The target was the GIN domain-containing protein, a putative auto-transporter adhesin head, from Flavobacteriaceae: MKKIIFLLAIIGFLGCDSEDTGDCFQKAGEIVQNEVEVANFSEIMVYDKIKLFIEQGDKQKVVIETGENLMNEVTAEVIDNQLILMNENVCNLVRDYEITKIYVTVPDLTYLRHAGNIPLESVGTLNFENLWLVSENQALDPEIHTNGDFKLDLDVENLRITNDNYSNYFLIGTVENFDGFFAAGDGRLEARDLIVQHYEIFHRGTNKLIINPQQSLKGEIVSYGDIISVNRPPEVDVEEKFRGKLIFE

The starting design was a 66-residue minibinder: SDQQIDFIIRNAVFRYLRKNGKWVSGSKIYRIILEVREIAKEYNLSEEEIKELAIEALQEVLEEQQ

Folding the sequences together gives this model.
């Protein structure tokens, strides 16, 4: 009885020390890599506390890089053709948020959902036929973030973005058809160096969409956010339904 | 609300397109949303009825593209 009470008091005291998040990186151990074998996939969903790198290559490969003591709580699982990337470490790594990195090599990618808050990046140019970038949380799931950025070098036939909150898109390269659905929020599109033949944009967001259309620009501006086009294509059909403007540089 | 109806329609359409490896322009998707929302409000459709109508409208668009 008395010894058990003493042990519970010690455990309770150690629990108070667990609020010191500054020590989490030091407890991670040495940085190691683990290649994870998973089923074939063409979709990715990434959660928080993960720095994702995506590379195109002929053979699928998934590599987790993190502290040796964190590895057991970082998972990569395929469900219904979707690679789900999660970091379930209970320690808050906010100050060292990029300690866990996942490198994905994939021959084809059709859907990329950012449910985390650490910017994801391409390694080299991603050459896919149909790619859908998603940052949204209409279901109000507490585990889904909508402020994770995309930094991508693309050579894509059909690109779609669905954005409803705060994620930013920093895109370079080439796209034939770009379909932008900025349903709400303050997400920014930085695509001055993305050469796009045909844009279709629904813009109900409040931030700027900076674009470089070559042949056509169509759509609607229905809130405060501007579309800033660095080039005037031969076909322009954009309705300005509120205070946001189509601006040509 | 109109926003909730639009969310149901959009999710049904996008899920179907993803599952079937199909692509439809944003302007056609927006048209589907407008048309289905009008019907959903006029007839007080349930969420499941809205999903079904959205998929039917999408399938008509896909057939026209063939």
């Amino acid at each position: 009885m008395k010894k058990i009470i003493f042990l519970l008091a010690i455990i309770g005291f150690l629990g108070c020390d667990s609020e010191d998040t500054g020590d989490c990186f030091q407890k991670a151990g040495e940085i190691v890599q683990n290649e994870v074998e998973v089923a074939n996939f063409s979709e990715i969903m990434v959660y928080d506390k993960i720095k994702l790198f995506i590379e195109q290559g002929d053979k699928q490969k998934v590599v987790i890089e993190t502290g040796e003591n964190l590895m057991n709580e970082v998972t990569a699982e395929v469900i219904d053709n979707q690679l789900i990337l999660m970091n379930e470490n209970v320690c808050n790594l906010v100050r060292d948020y990029e300690i866990t990195k996942i490198y994905v090599t994939v021959p084809d990618l059709t859907y990329l959902r950012h449910a985390g808050n650490i910017p994801l990046e391409s390694v080299g140019t991603l050459n896919f036929e149909n790619l859908w970038l998603v940052s949204e949380n209409q279901a109000l799931d507490p585990e889904i973030h909508t402020n994770g950025d995309f930094k991508l070098d693309l050579d894509v036939e059909n690109l779609r973005i669905t954005n409803d909150n705060y994620s930013n898109y920093f895109l370079i390269g080439t796209v034939e058809n770009f379909d932008g659905f900025f349903a709400a929020g303050d997400g920014r599109l930085e695509a001055r160096d993305l050469i796009v033949q045909h844009y279709e944009i629904f813009h109900r967001g409040t931030n700027k969409l900076i674009i470089n259309p070559q042949q056509s620009l169509k759509g609607e501006i229905v809130s405060y956010g501007d579309i800033i086009s660095v080039n005037r294509p031969p076909e322009v059909d954009v309705e300005e339904k509120f205070r946001g403007k189509l601006i040509f540089e | 609300s109109d926003q909730q109806i639009d969310f149901i329609i959009r999710n049904a359409v996008f899920r179907y397109l993803r599952k079937n490896g199909k692509w439809v322009s944003g302007s056609k998707i927006y048209r589907i949303i407008l048309e289905v929302r009008e019907i959903a409000k006029e007839y007080n459709l349930s969420e499941e009825e809205i999903k079904e109508l959205a998929i039917e409208a999408l399938q008509e668009v896909l057939e026209e593209q063939q």

The site lay across the target's strands and adjoining loops. The strands offered aromatic side chains (Y111, W132, F181, F202) among charged ones (E43, R113, R160, E220), and one loop ran from E136 to L140. All structures and changes in binding described here were computed, not measured. Each mutant was compared with the template, meaning the best design up to that point.

F7Q put an amide in place of a ring in the binder's first helix. The starting design had no reliable docking position, so F7 had no assignable partners. The calculation disfavored the mutant, whose placement was also uncertain.

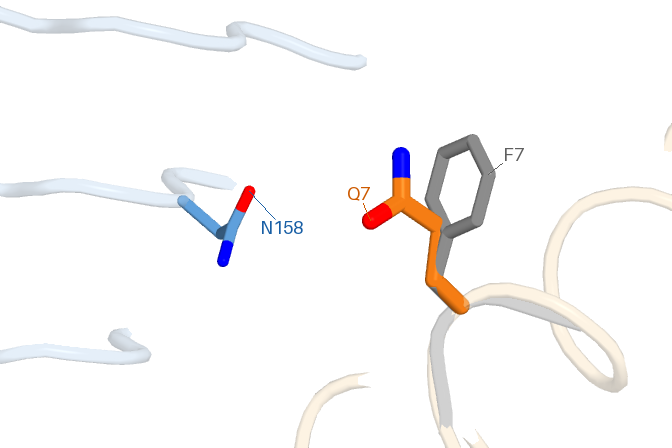
F7Q near target N158, with the old side chain in gray, the new one in orange and target residues in blue. Throughout, dashed lines are the polar contacts of just the one model drawn; a bond that most other predictions lack is treated as absent in the text.

W23M exchanged a loop tryptophan, also without known partners, for flexible methionine. This was a poorer predicted binder, with no dependable model to show why.

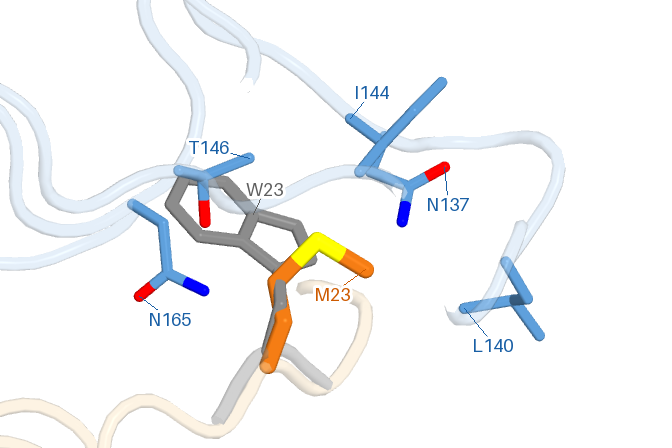
W23M with target N137, L140, I144, T146 and N165.

R10E reversed a charge in the first helix, where the arginine's contacts were undefined. It was disfavored by the calculation. An acid might suit this acid-rich site badly, but the binder's position remained unresolved.

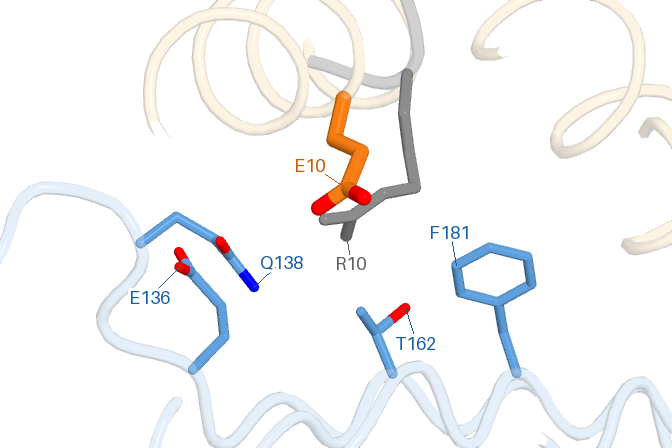
R10E with target E136, Q138, T162 and F181.

V24I slightly enlarged a loop residue with no established contacts. A poorer predicted binder resulted, again without a clear interface.

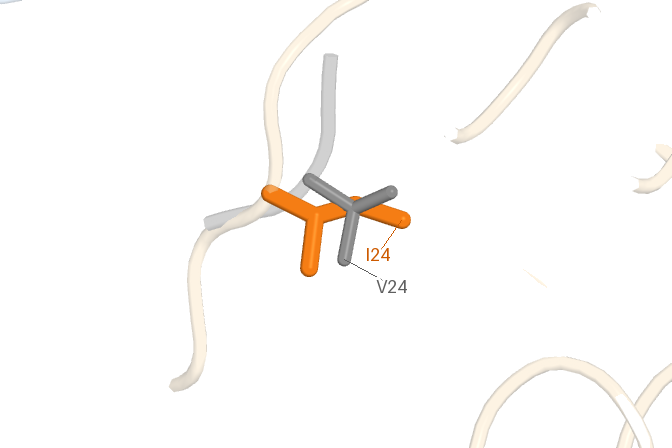
V24I, with no target residue near enough to be drawn.

F7W/N11K placed a larger ring and a positive charge at two unassigned positions in the first helix. The calculation disfavored the pair, and neither substitution could be singled out.

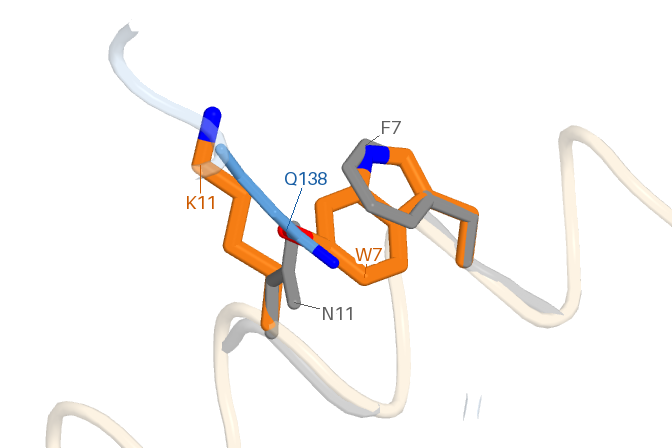
F7W/N11K with target Q138.

F14Y added a hydroxyl to another first-helix ring whose partners were unknown. The mutant was a poorer predicted binder and still lacked a settled position. The starting design remained the template.

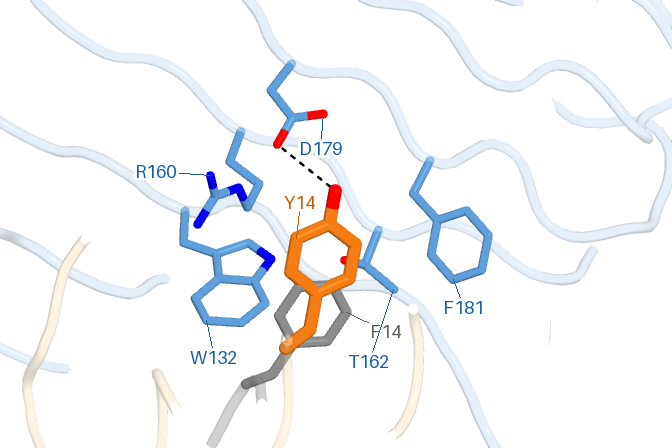
F14Y with target W132, R160, T162, D179 and F181.

R18H replaced an arginine of the first helix, likewise without defined contacts. The calculation favored it, and it became the template. The binder now docked credibly, with H18 hydrogen-bonded to the target's E43 and lying against its T110, Y111 and W132. A compact polar ring probably suited this spot because it could both meet the acid and nestle among aromatics.

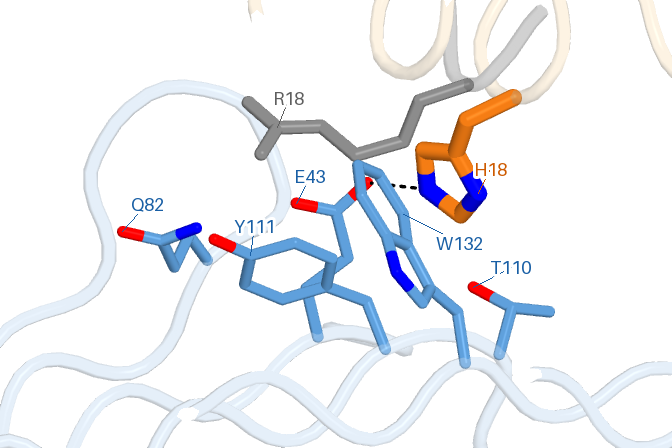
R18H with target E43, Q82, T110, Y111 and W132.

F7Q/G26K altered both helices. F7 had rested on the target's Q138, while the backbone of G26, in the second helix, had hydrogen-bonded to its D179. This was a far poorer predicted binder, and the docking became uncertain again. Lysine may have crowded a close backbone approach, although F7Q could also have contributed.

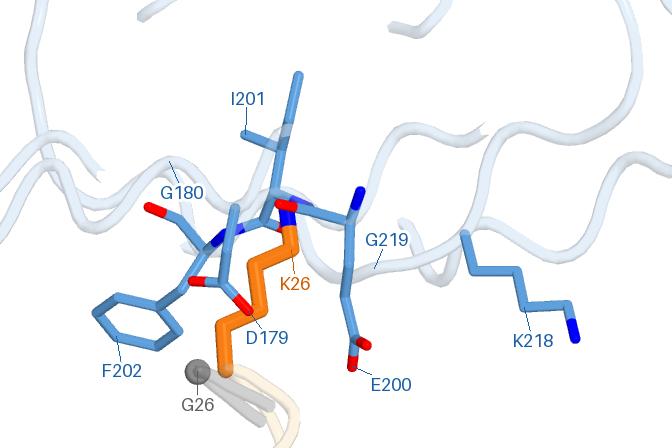
G26K with target D179, E200 and F202 among the surrounding residues.

Y30W enlarged a second-helix ring that had lain against the target's F181 and F202. The mutant was a better predicted binder and was carried forward. W30 kept F202 and reached the target's R204 in place of F181, plausibly because a broad indole packs well against arginine. R204 also lost a salt bridge to the binder's D6 and a potentially repulsive approach to its R37.

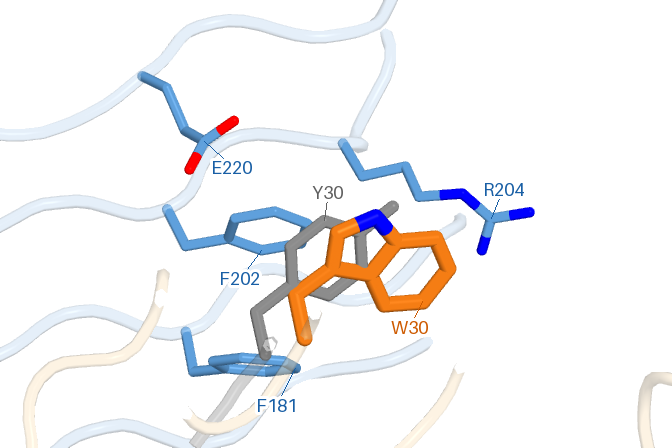
Y30W with target F181, F202, R204 and E220.

F14L removed a ring that had spanned the target's W132, R160, T162 and F181. The calculation strongly disfavored it. Leucine reached only W132 and R160, and the binder's R10 and I29 also lost packing, despite some new contacts elsewhere. It apparently covered too little of this patch and offered no polar interaction in exchange.

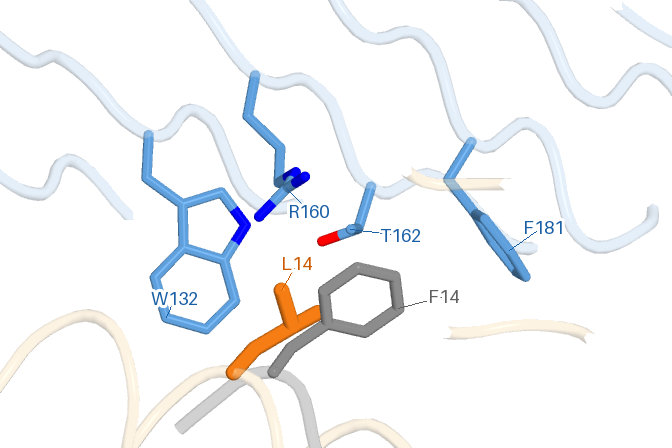
F14L with target W132, R160, T162 and F181.

F7L/F14E replaced that same ring with an acid and also changed F7, which then lay against the target's E136 and Q138. The pair was favored by the calculation and became the template. L7 settled against N137 and L140 in the target's loop. E14 packed on the target's W132 and hydrogen-bonded to its T162, though it sat near the like-charged E136. That bond may have offset the lost ring, but the gain could not be assigned to either substitution alone.

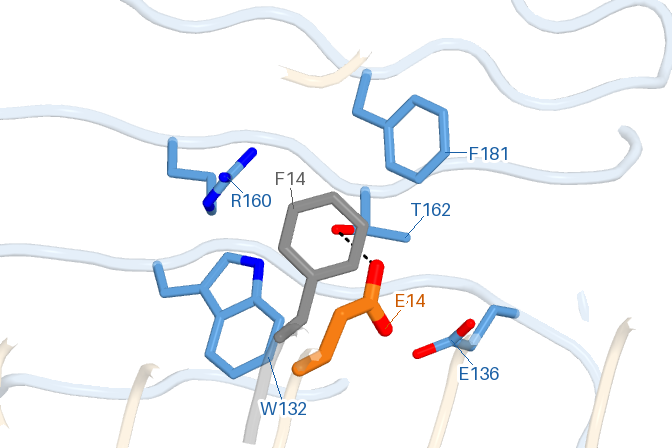
F14E with target W132, E136, R160, T162 and F181.

S25Q/R31Q changed a loop serine that had touched the target's E200, and a second-helix arginine that had formed a salt bridge with its E220 while lying near its K241. A much poorer predicted binder resulted. Q25 only grazed E200, Q31 found no lasting partner, and the binder shifted, taking its Q4 and L7 off the target's L140. Either the lost bridge or the extra bulk in the loop could have been responsible.

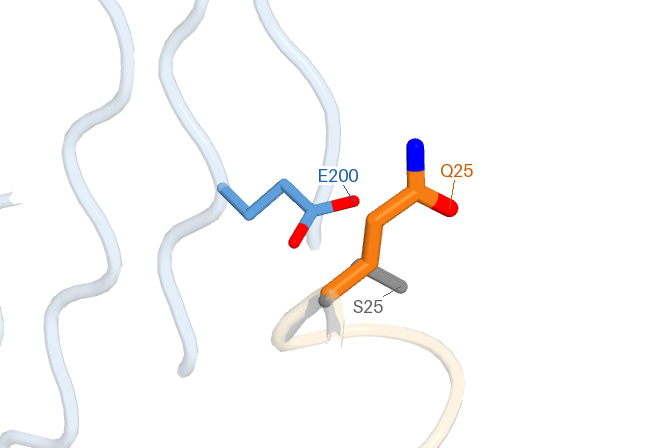
S25Q with target E200.

E14L removed the acid that had packed on the target's W132 and bonded to its T162. It was heavily disfavored by the calculation, and no reliable docking remained. Leucine had now fared badly against both phenylalanine and glutamate, suggesting that this position needed broad coverage or a well-placed hydrogen bond. The earlier tyrosine could in principle have offered both, but it had been tried before the binder had a defined position.

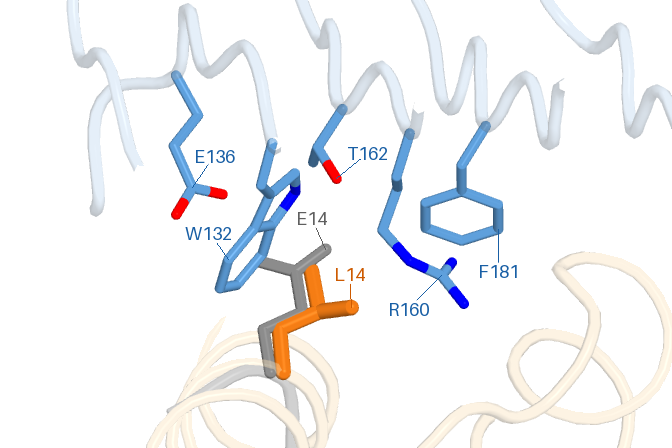
E14L with target W132, E136, R160, T162 and F181.

L7Q/N11Y changed two first-helix residues facing the target's loop. L7 had packed on N137 and L140 there, whereas N11 had only brushed E136 through A139. This mutant was a better predicted binder and took over as the template. Q7 lay against the target's N137 and Q138 and hydrogen-bonded to its L140 backbone, while Y11 packed on Q138 and bonded to the target's R113. The binder's R10 gained a bond to the target's N137 backbone, and its R15 formed a salt bridge with the target's E43. Polar side chains long enough to reach these partners probably helped, though their shares were not separated. Glutamine at position 7 had appeared in disfavored mutants earlier, so its value may have depended on its neighbors.

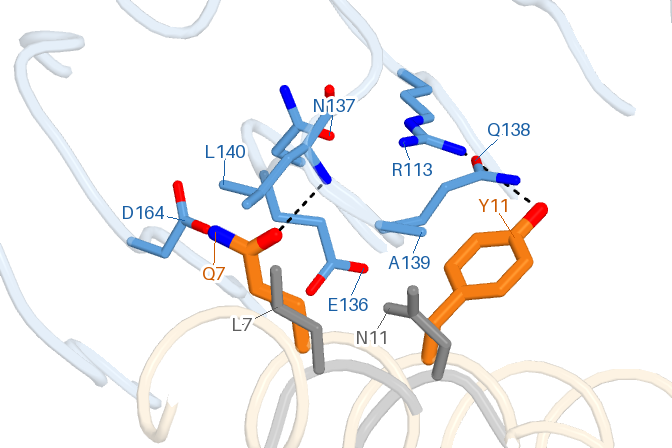
L7Q/N11Y with target R113 and the loop from E136 to L140.

R15Q neutralized the first-helix arginine that had paired with the target's E43. The calculation disfavored it by a wide margin. Q15 made no persistent contact, and the binder's Q4 and Q7 lost packing on the target's loop, so the salt bridge may have helped seat the whole helix.

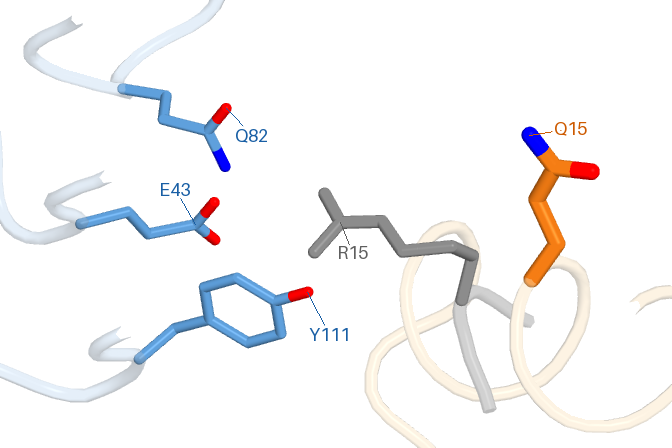
R15Q with target E43, Q82 and Y111.

The best design overall carried F7Q/N11Y/F14E/R18H/Y30W. It was a far better predicted binder than the starting design and had a confidently modelled interface: SDQQIDQIIRYAVERYLHKNGKWVSGSKIWRIILEVREIAKEYNLSEEEIKELAIEALQEVLEEQQ

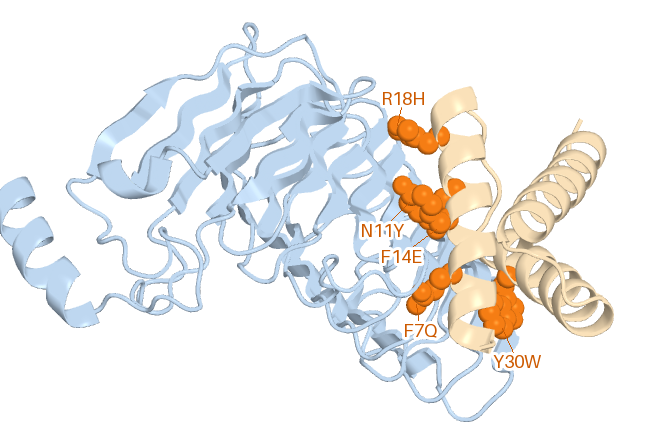
The final complex, with the target in pale blue, the binder in pale orange and the side chains that differ from the start as orange spheres.

Against this target, the predictions favored a largely polar first helix with matched partners. Single substitutions supported a compact polar ring, histidine, at binder position 18 beside the target's E43, Y111 and W132; a positive arginine at 15 facing E43; and glutamate over leucine at 14, bonding to the target's T162. Glutamine at 7 and tyrosine at 11 were favored together, engaging the target's loop and R113, while the binder's R10 formed modelled salt bridges with the target's E136 and D164. In the second helix, the predictions preferred a large aromatic, tryptophan, at 30 against the target's F202 and R204.

The calculations argued most clearly against leucine at binder position 14 and against losing the charge at 15. They also discouraged an acid at 10, on weaker structural evidence, and counselled caution in enlarging the binder's S25 or G26 or neutralizing its R31, each of which was tried only as part of a pair.